The target was a bacterial KOW domain-containing protein.

Target sequence: MSSKIQIGDHVKIHLGSKHGDKAGWYEGKVIKIDPYSKHRSFYWVELDESAQTILNIKQISVFNPKNIEKIEE

Starting minibinder sequence: DIDFDAMSISELKRVVIRVARRAAKSERLRRRYENTMERLIRALTRILDHSKLSEKEEDLVNDMATVLLNVAGGVFHGVNALN

Predicted starting complex, target first:
Amino acid sequence: MSSKIQIGDHVKIHLGSKHGDKAGWYEGKVIKIDPYSKHRSFYWVELDESAQTILNIKQISVFNPKNIEKIEE
Amino acid sequence: DIDFDAMSISELKRVVIRVARRAAKSERLRRRYENTMERLIRALTRILDHSKLSEKEEDLVNDMATVLLNVAGGVFHGVNALN
């Protein structure tokens, strides 16, 4: 019941080392979820302003569940 | 019809690259390949849910699905990253 990611949730998303010096965790809000199985969904995340400036994008997609976590509270 | 569930990860990679590149060329081609991309995404998701994969294999299959999902949504990130 708890920890399931829903539209509107505050999340952090991970960009791996292939992104070079931009690798790391960035915060945003989930704006769309496309479900693909009980265990996997495709998440669209609108990044916060600082992340948008750093990455020069407004939105990012995440499919690998290791790369997205809900921020509680 | 082609049975993506009978393919190896290596075979699927070749198909994903080919389909993603074609679908990324124009809106007409994206719509033409839409059903094929969805079937590929579903097959890749089944592999992720039901197979024991190495970390490298899991990352690759996740990347393949991500590329197709972005192309299907009209966002062309990552097609070259599979090469």

All structures and binding outcomes described here were predicted by computer, and none was measured in an experiment.

The first mutant carried A65L, at a third-helix alanine of the binder that rested against target F63. Under this edit, interaction with the target was predicted to be disfavoured relative to the parent sequence, meaning the best design so far. No reliable binding pose emerged, and the edit was dropped. Leucine probably needed more room than the space beside the aromatic ring allowed.

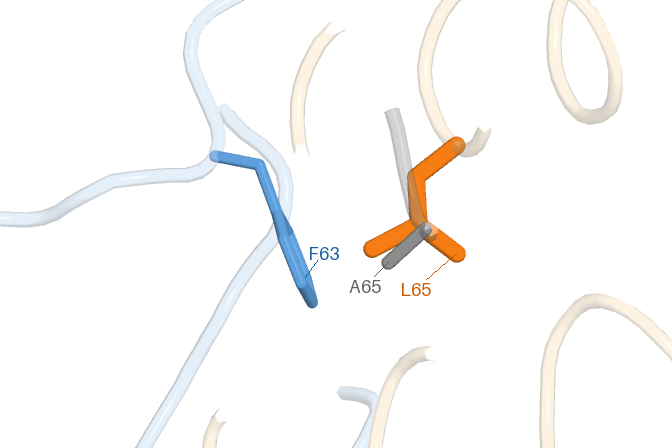
A65L beside target F63, with the old side chain in gray, the new one in orange and the target in blue. The close-ups each come from a single predicted structure, whose polar contacts are dashed; the description keeps to bonds found in a majority of the models.

D59G removed a third-helix side chain that only grazed target N64. With this edit, predicted affinity stayed about level, and the parent sequence was kept. Glycine made no lasting target contact, which suggested that the aspartate had contributed little in this design.

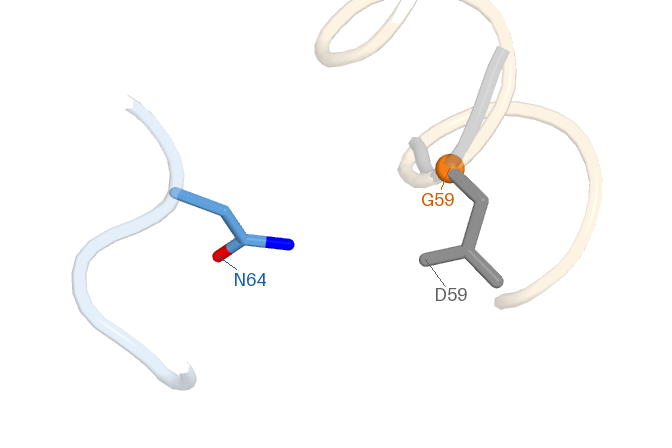
D59G beside target N64.

The next mutant combined E38G and A65K. Binder E38, in the second helix, had hydrogen-bonded to target Y36, while A65 lay against target F63. Predicted binding trailed far behind that of the parent sequence, with no dependable pose. Glycine could have cost a hydrogen bond and some helix stability, and lysine could have forced a long, charged chain into a tight spot.

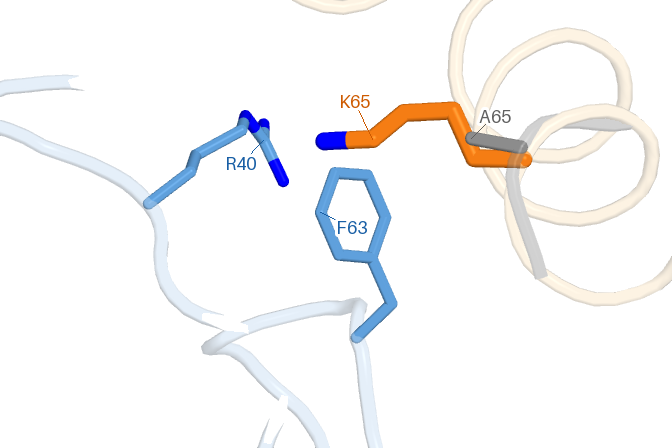
A65K, overlaid on the parent's pose, with target R40 and F63.

R42I, T45R and D49H changed successive turns of the second helix. Binder R42 had leaned on target Y36 and hydrogen-bonded to its backbone, and T45 had touched target Y36 and R40. Binder D49 had made a hydrogen bond to target S37 and a salt bridge to target R40. The modelled interaction was strongly disfavoured, and the binder could not be placed reliably. Removing a negative charge and adding a positive one near target R40 may have turned attraction into repulsion.

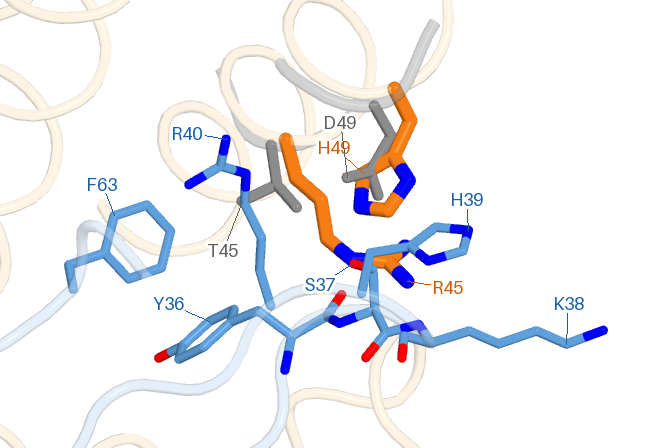
T45R and D49H, overlaid on the parent's pose, near target Y36, S37 and R40.

L48R, D49N and D59L came next. Binder L48, in the second helix, had nestled against target R40 and F63, D49 had paired with that arginine, and D59 had brushed target N64. With these edits, predicted affinity fell sharply, leaving no trustworthy pose. A similar charge problem was plausible, since target R40 would lose an acidic partner and face another arginine.

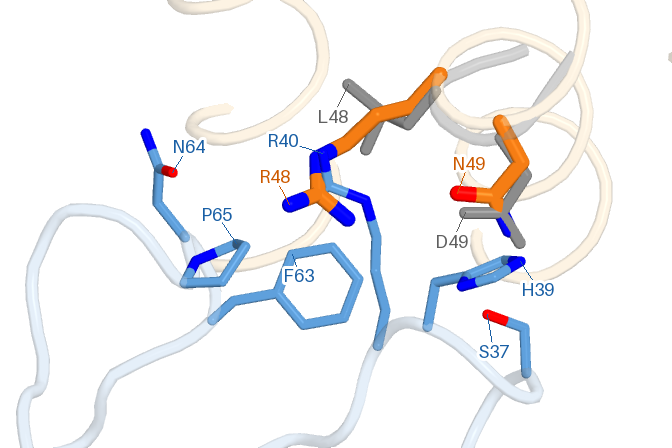
D49N and L48R, overlaid on the parent's pose, near target S37, R40 and F63.

R42M replaced the binder arginine that lay along target Y36 and bonded to its backbone. Computed binding resembled that of the parent sequence, which was retained. Methionine lost the hydrogen bond but still packed against the tyrosine. A long, flexible side chain therefore seemed sufficient here, even without a charge.

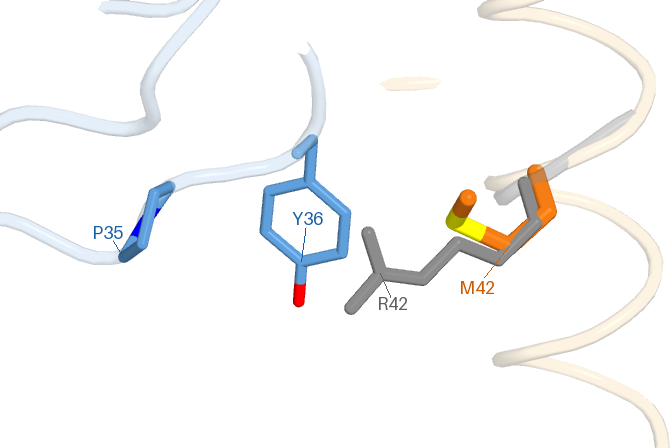
R42M beside target P35 and Y36.

A65W put tryptophan in place of the binder alanine facing target F63. Under this edit, interaction was predicted to be heavily disfavoured, and no credible pose was found. The penalty exceeded that for leucine, as one would expect if the helix approached the target too closely to admit a large side chain.

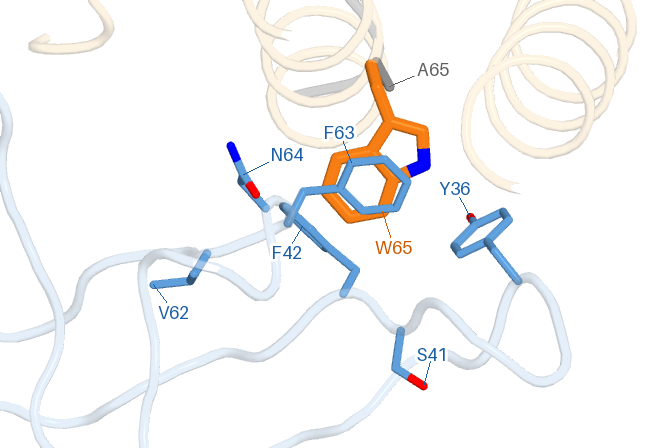
A65W, overlaid on the parent's pose, among target Y36, F42 and F63.

Another mutant joined L48F, E58V and D63K. Binder L48 had contacted target R40 and F63. On the third helix, E58 had formed salt bridges with target R40 and K66, and D63 with target K18. With these edits, expected affinity dropped steeply, and the pose was uncertain. Stripping acids from opposite a basic surface was a likely cause, although the bulkier phenylalanine could also have contributed.

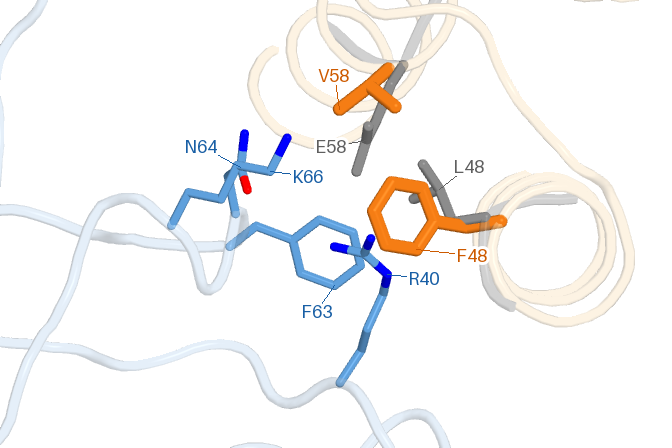
L48F and E58V, overlaid on the parent's pose, near target R40, F63 and K66.

L48W and N62V altered two binder neighbours of target R40. The leucine had packed against it, while the third-helix asparagine had hydrogen-bonded to it and touched target N64. Predicted binding fell short of that of the parent sequence, without a well-defined pose. Tryptophan may have crowded the site, and valine had no side-chain group able to form the hydrogen bond.

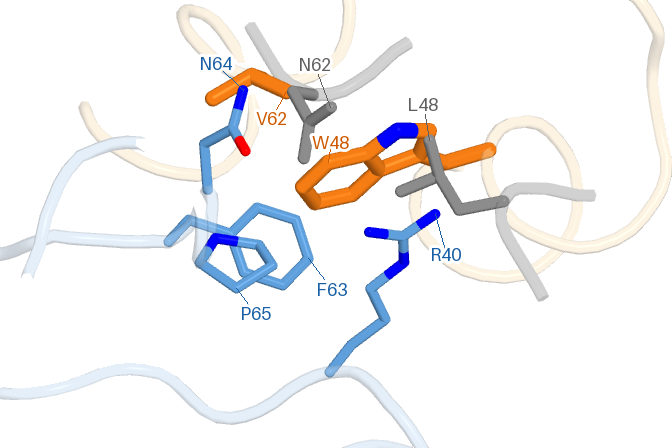
L48W and N62V near target R40, F63 and N64.

T45I was paired with H77F. Binder T45 had sat against target Y36 and R40, whereas H77, in the loop after the third helix, had no consistent partner. The modelled interaction was essentially unaffected, so the parent sequence stood. Binder I45 touched target Y36 and F63, and F77 settled among target L15, H19, K22, L55, I57 and I60. Elsewhere, binder E55 gained a salt bridge to target K66 and N70 engaged target S61 more fully, but N62 lost its bond to target R40. The contacts did not explain why so much new packing brought no clear gain.

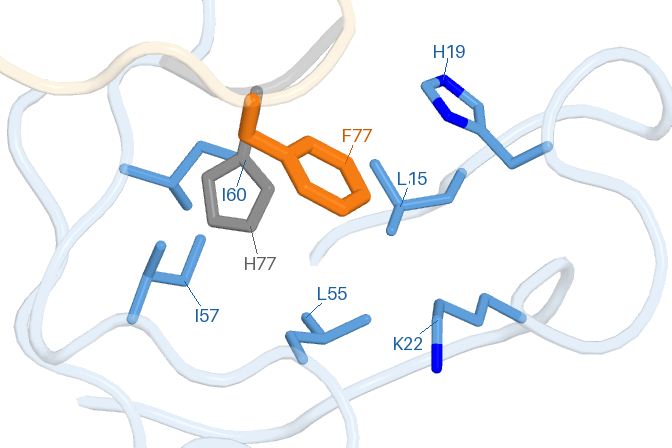
H77F, with the old binder overlaid on the new pose, among target L15, H19, K22, L55, I57 and I60.

T45M changed only the binder threonine next to target Y36 and R40. With methionine there, predicted affinity decreased, and no pose could be trusted. Since isoleucine had been tolerated, at least alongside H77F, length seemed a likelier problem than hydrophobicity.

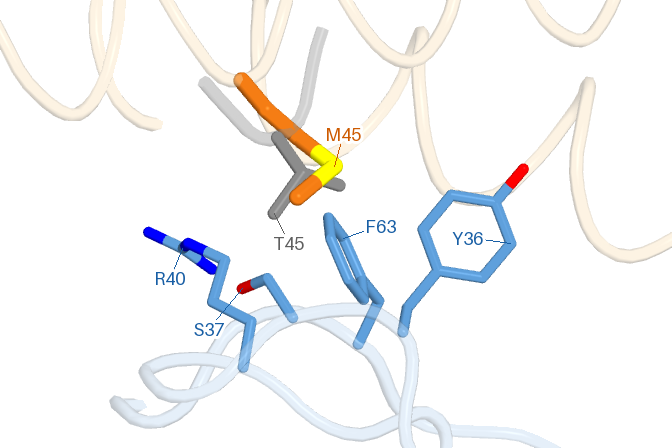
T45M near target Y36, S37, R40 and F63.

E38H and A65V replaced the binder glutamate bonded to target Y36 and the alanine against target F63. Computed binding trailed that of the parent sequence, and the pose was unresolved. Even valine may have been too large at position 65, although its effect could not be separated from that of the histidine.

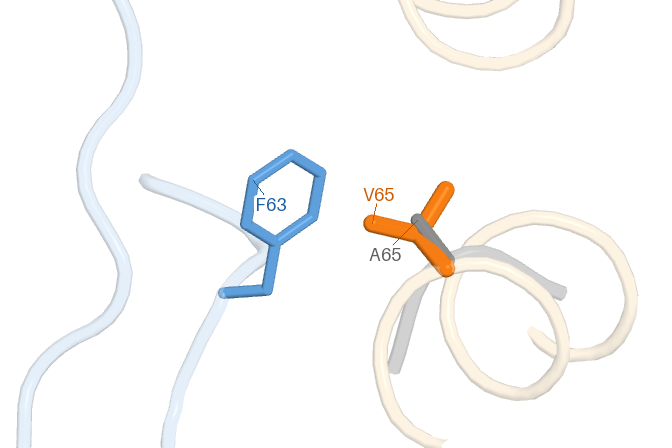
A65V beside target F63.

E38F, T45F and N62Q were tried together. Binder E38 and N62 had hydrogen-bonded to target Y36 and R40, respectively, and T45 had touched both partners. Interaction was predicted to be strongly disfavoured, with no convincing placement of the binder. The new rings might have crowded target Y36, but no single edit could be blamed.

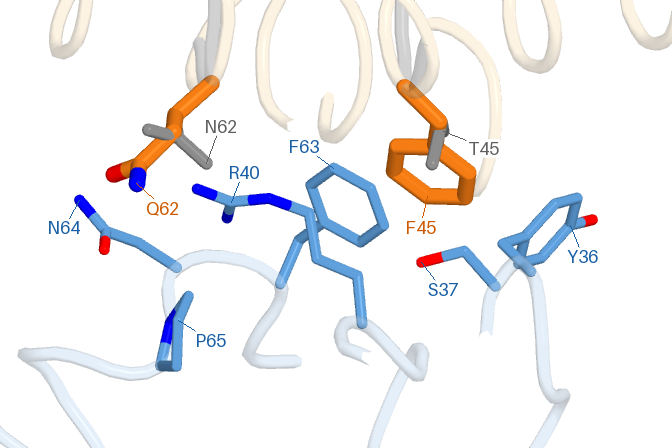
T45F and N62Q, overlaid on the parent's pose, near target Y36, R40, F63 and N64.

L48M and D59L changed the binder leucine against target R40 and F63 and the aspartate at the fringe of target N64. With this pair, expected affinity decreased greatly, and the contacts could not be read reliably. Methionine may have fitted less well than leucine. Alternatively, although position 59 had tolerated glycine, a hydrophobic side chain may have suited its polar surroundings poorly.

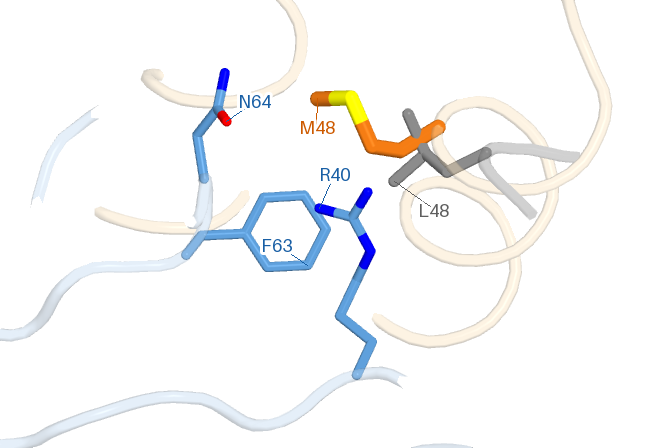
L48M near target R40, F63 and N64.

L69Y edited a third-helix leucine that lay against target Y36, F42 and F63. Predicted binding far surpassed that of the parent sequence, and this mutant became the new parent. The tyrosine packed against target D34, Y36, F42 and W44, hydrogen-bonding to D34 and W44. Its ring probably suited the aromatic surroundings while its hydroxyl reached polar groups that leucine could not use. Binder E55 also gained a salt bridge to target K66, and N62 lost its bond to target R40.

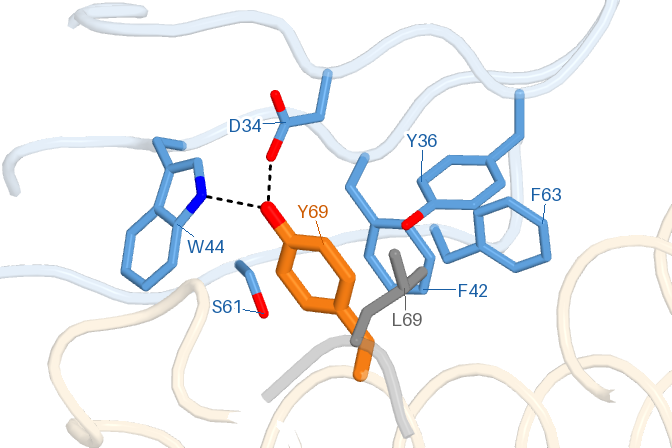
L69Y among target D34, Y36, F42 and W44.

T45I and H77F were then made in the parent sequence carrying Y69, again replacing the threonine by target Y36 and R40 and the unengaged loop histidine. This time the modelled interaction was favoured, and both edits were carried forward. Binder I45 met target Y36 and F63, and F77 occupied the same largely hydrophobic patch as before.

The pose shifted, bringing binder I41, N62 and Y69 against target F42, F63 and S61, respectively. Binder D49 lost its bond to target S37, and E58 its bridge to target R40. Anchoring by Y69 may have let the added packing pay off, a reminder that the value of edits can depend on the surrounding sequence.

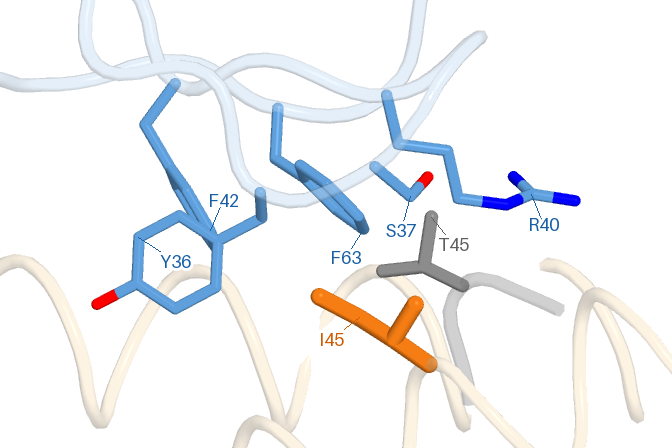
T45I near target Y36, R40, F42 and F63.

V75N, F77H and A81K made the binder's loop more polar. V75 had rested on target W44 and I57, F77 on the patch around target L55, and A81 on target K18. With these edits, predicted affinity fell far below that of the parent sequence, which was kept. Neither N75 nor H77 held a stable contact, and K81 only skimmed target K18 and H19. Binder N70 lost contacts with target S61, although I45 reached target R40 and D49 regained target S37. Lost hydrophobic packing was a likely cause, perhaps compounded by repulsion between the lysines.

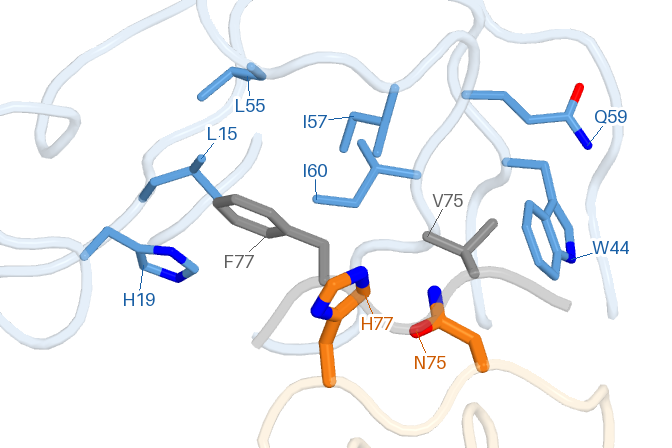
F77H and V75N near target L15, W44, L55, I57 and I60.

S51V, N62Q and Y69K followed. Binder S51, in a loop, had no regular target contact, N62 had touched target F63 and N64, and Y69 had bonded to target D34 and W44 within the aromatic site. Computed binding surpassed that of the parent sequence, and all three edits were adopted.

Binder V51 remained unengaged, while Q62 kept the packing and added a hydrogen bond to target N64. Binder K69 lay against target D34 and F42, forming a salt bridge with D34 and a hydrogen bond to target Y36. Binder N70 lost a hydrogen bond to target S61. The new charge pair offered a plausible explanation, though it was not tested alone.

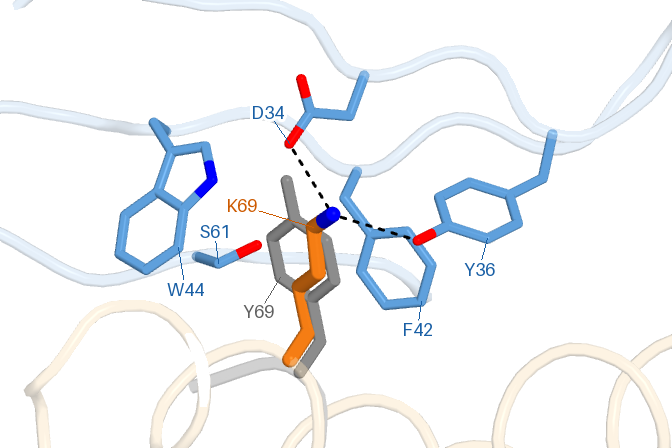
Y69K among target D34, Y36, F42 and W44.

Q62N reverted the binder glutamine that touched target F63 and hydrogen-bonded to target N64. Under this edit, interaction was predicted to be largely unaffected, so Q62 stayed. Asparagine packed against both residues without the hydrogen bond. The preceding gain therefore probably came from Y69K, S51V or both, with the contacts pointing toward the lysine.

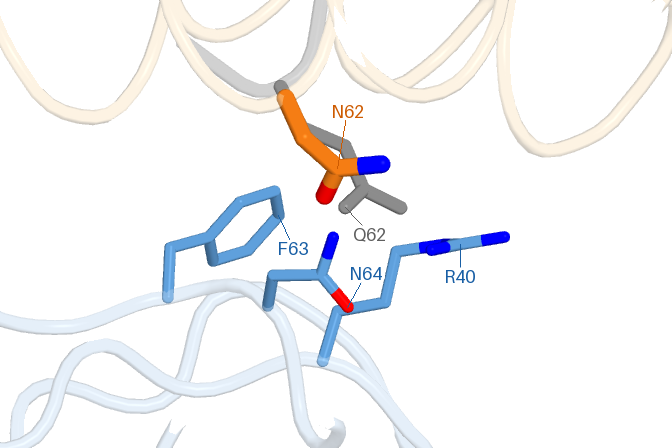
Q62N near target R40, F63 and N64.

The best design overall carried T45I, S51V, N62Q, L69K and H77F relative to the start. It was predicted to bind far better than the starting design, with a confidently modelled interface.

Final sequence: DIDFDAMSISELKRVVIRVARRAAKSERLRRRYENTMERLIRALIRILDHVKLSEKEEDLVQDMATVLKNVAGGVFFGVNALN

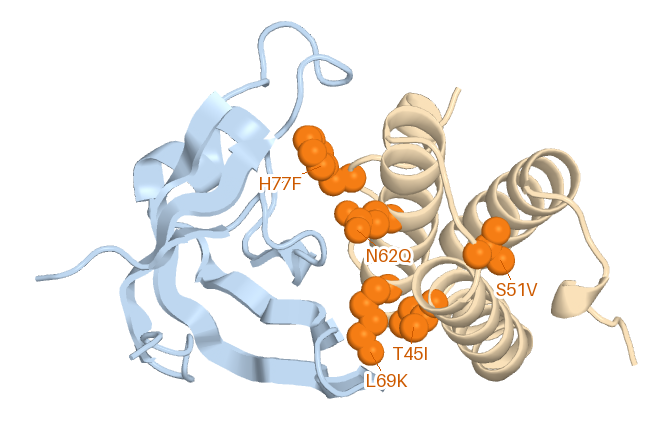
The whole final complex, with the target in pale blue, the binder in pale orange and side chains that differ from the start as orange spheres.

Taken together, the predictions favoured a binder that covered target Y36, F42 and F63 with closely fitting nonpolar side chains, namely I41, I45, L48 and a small A65. Binder position 69 gave the clearest gain, and preferred a long side chain with a polar tip reaching target D34, either tyrosine or, in the best design, lysine. In the binder's loop, hydrophobic V75 and F77 suited the surface around target W44, L55, I57 and I60, with A81 beside target K18.

Around this core, the best design offered acidic D49, D59 and D63 to target R40, K66 and K18, respectively, while binder E38 and N70 hydrogen-bonded to target Y36 and S61. There was some latitude for methionine at binder position 42, glycine at 59 in the starting design, and either amide at 62. The predictions argued against enlarging A65 or placing methionine at 45. On the less direct evidence of combined edits, they also discouraged replacing L48, making the loop polar, or bringing positive charge toward target R40 and K18.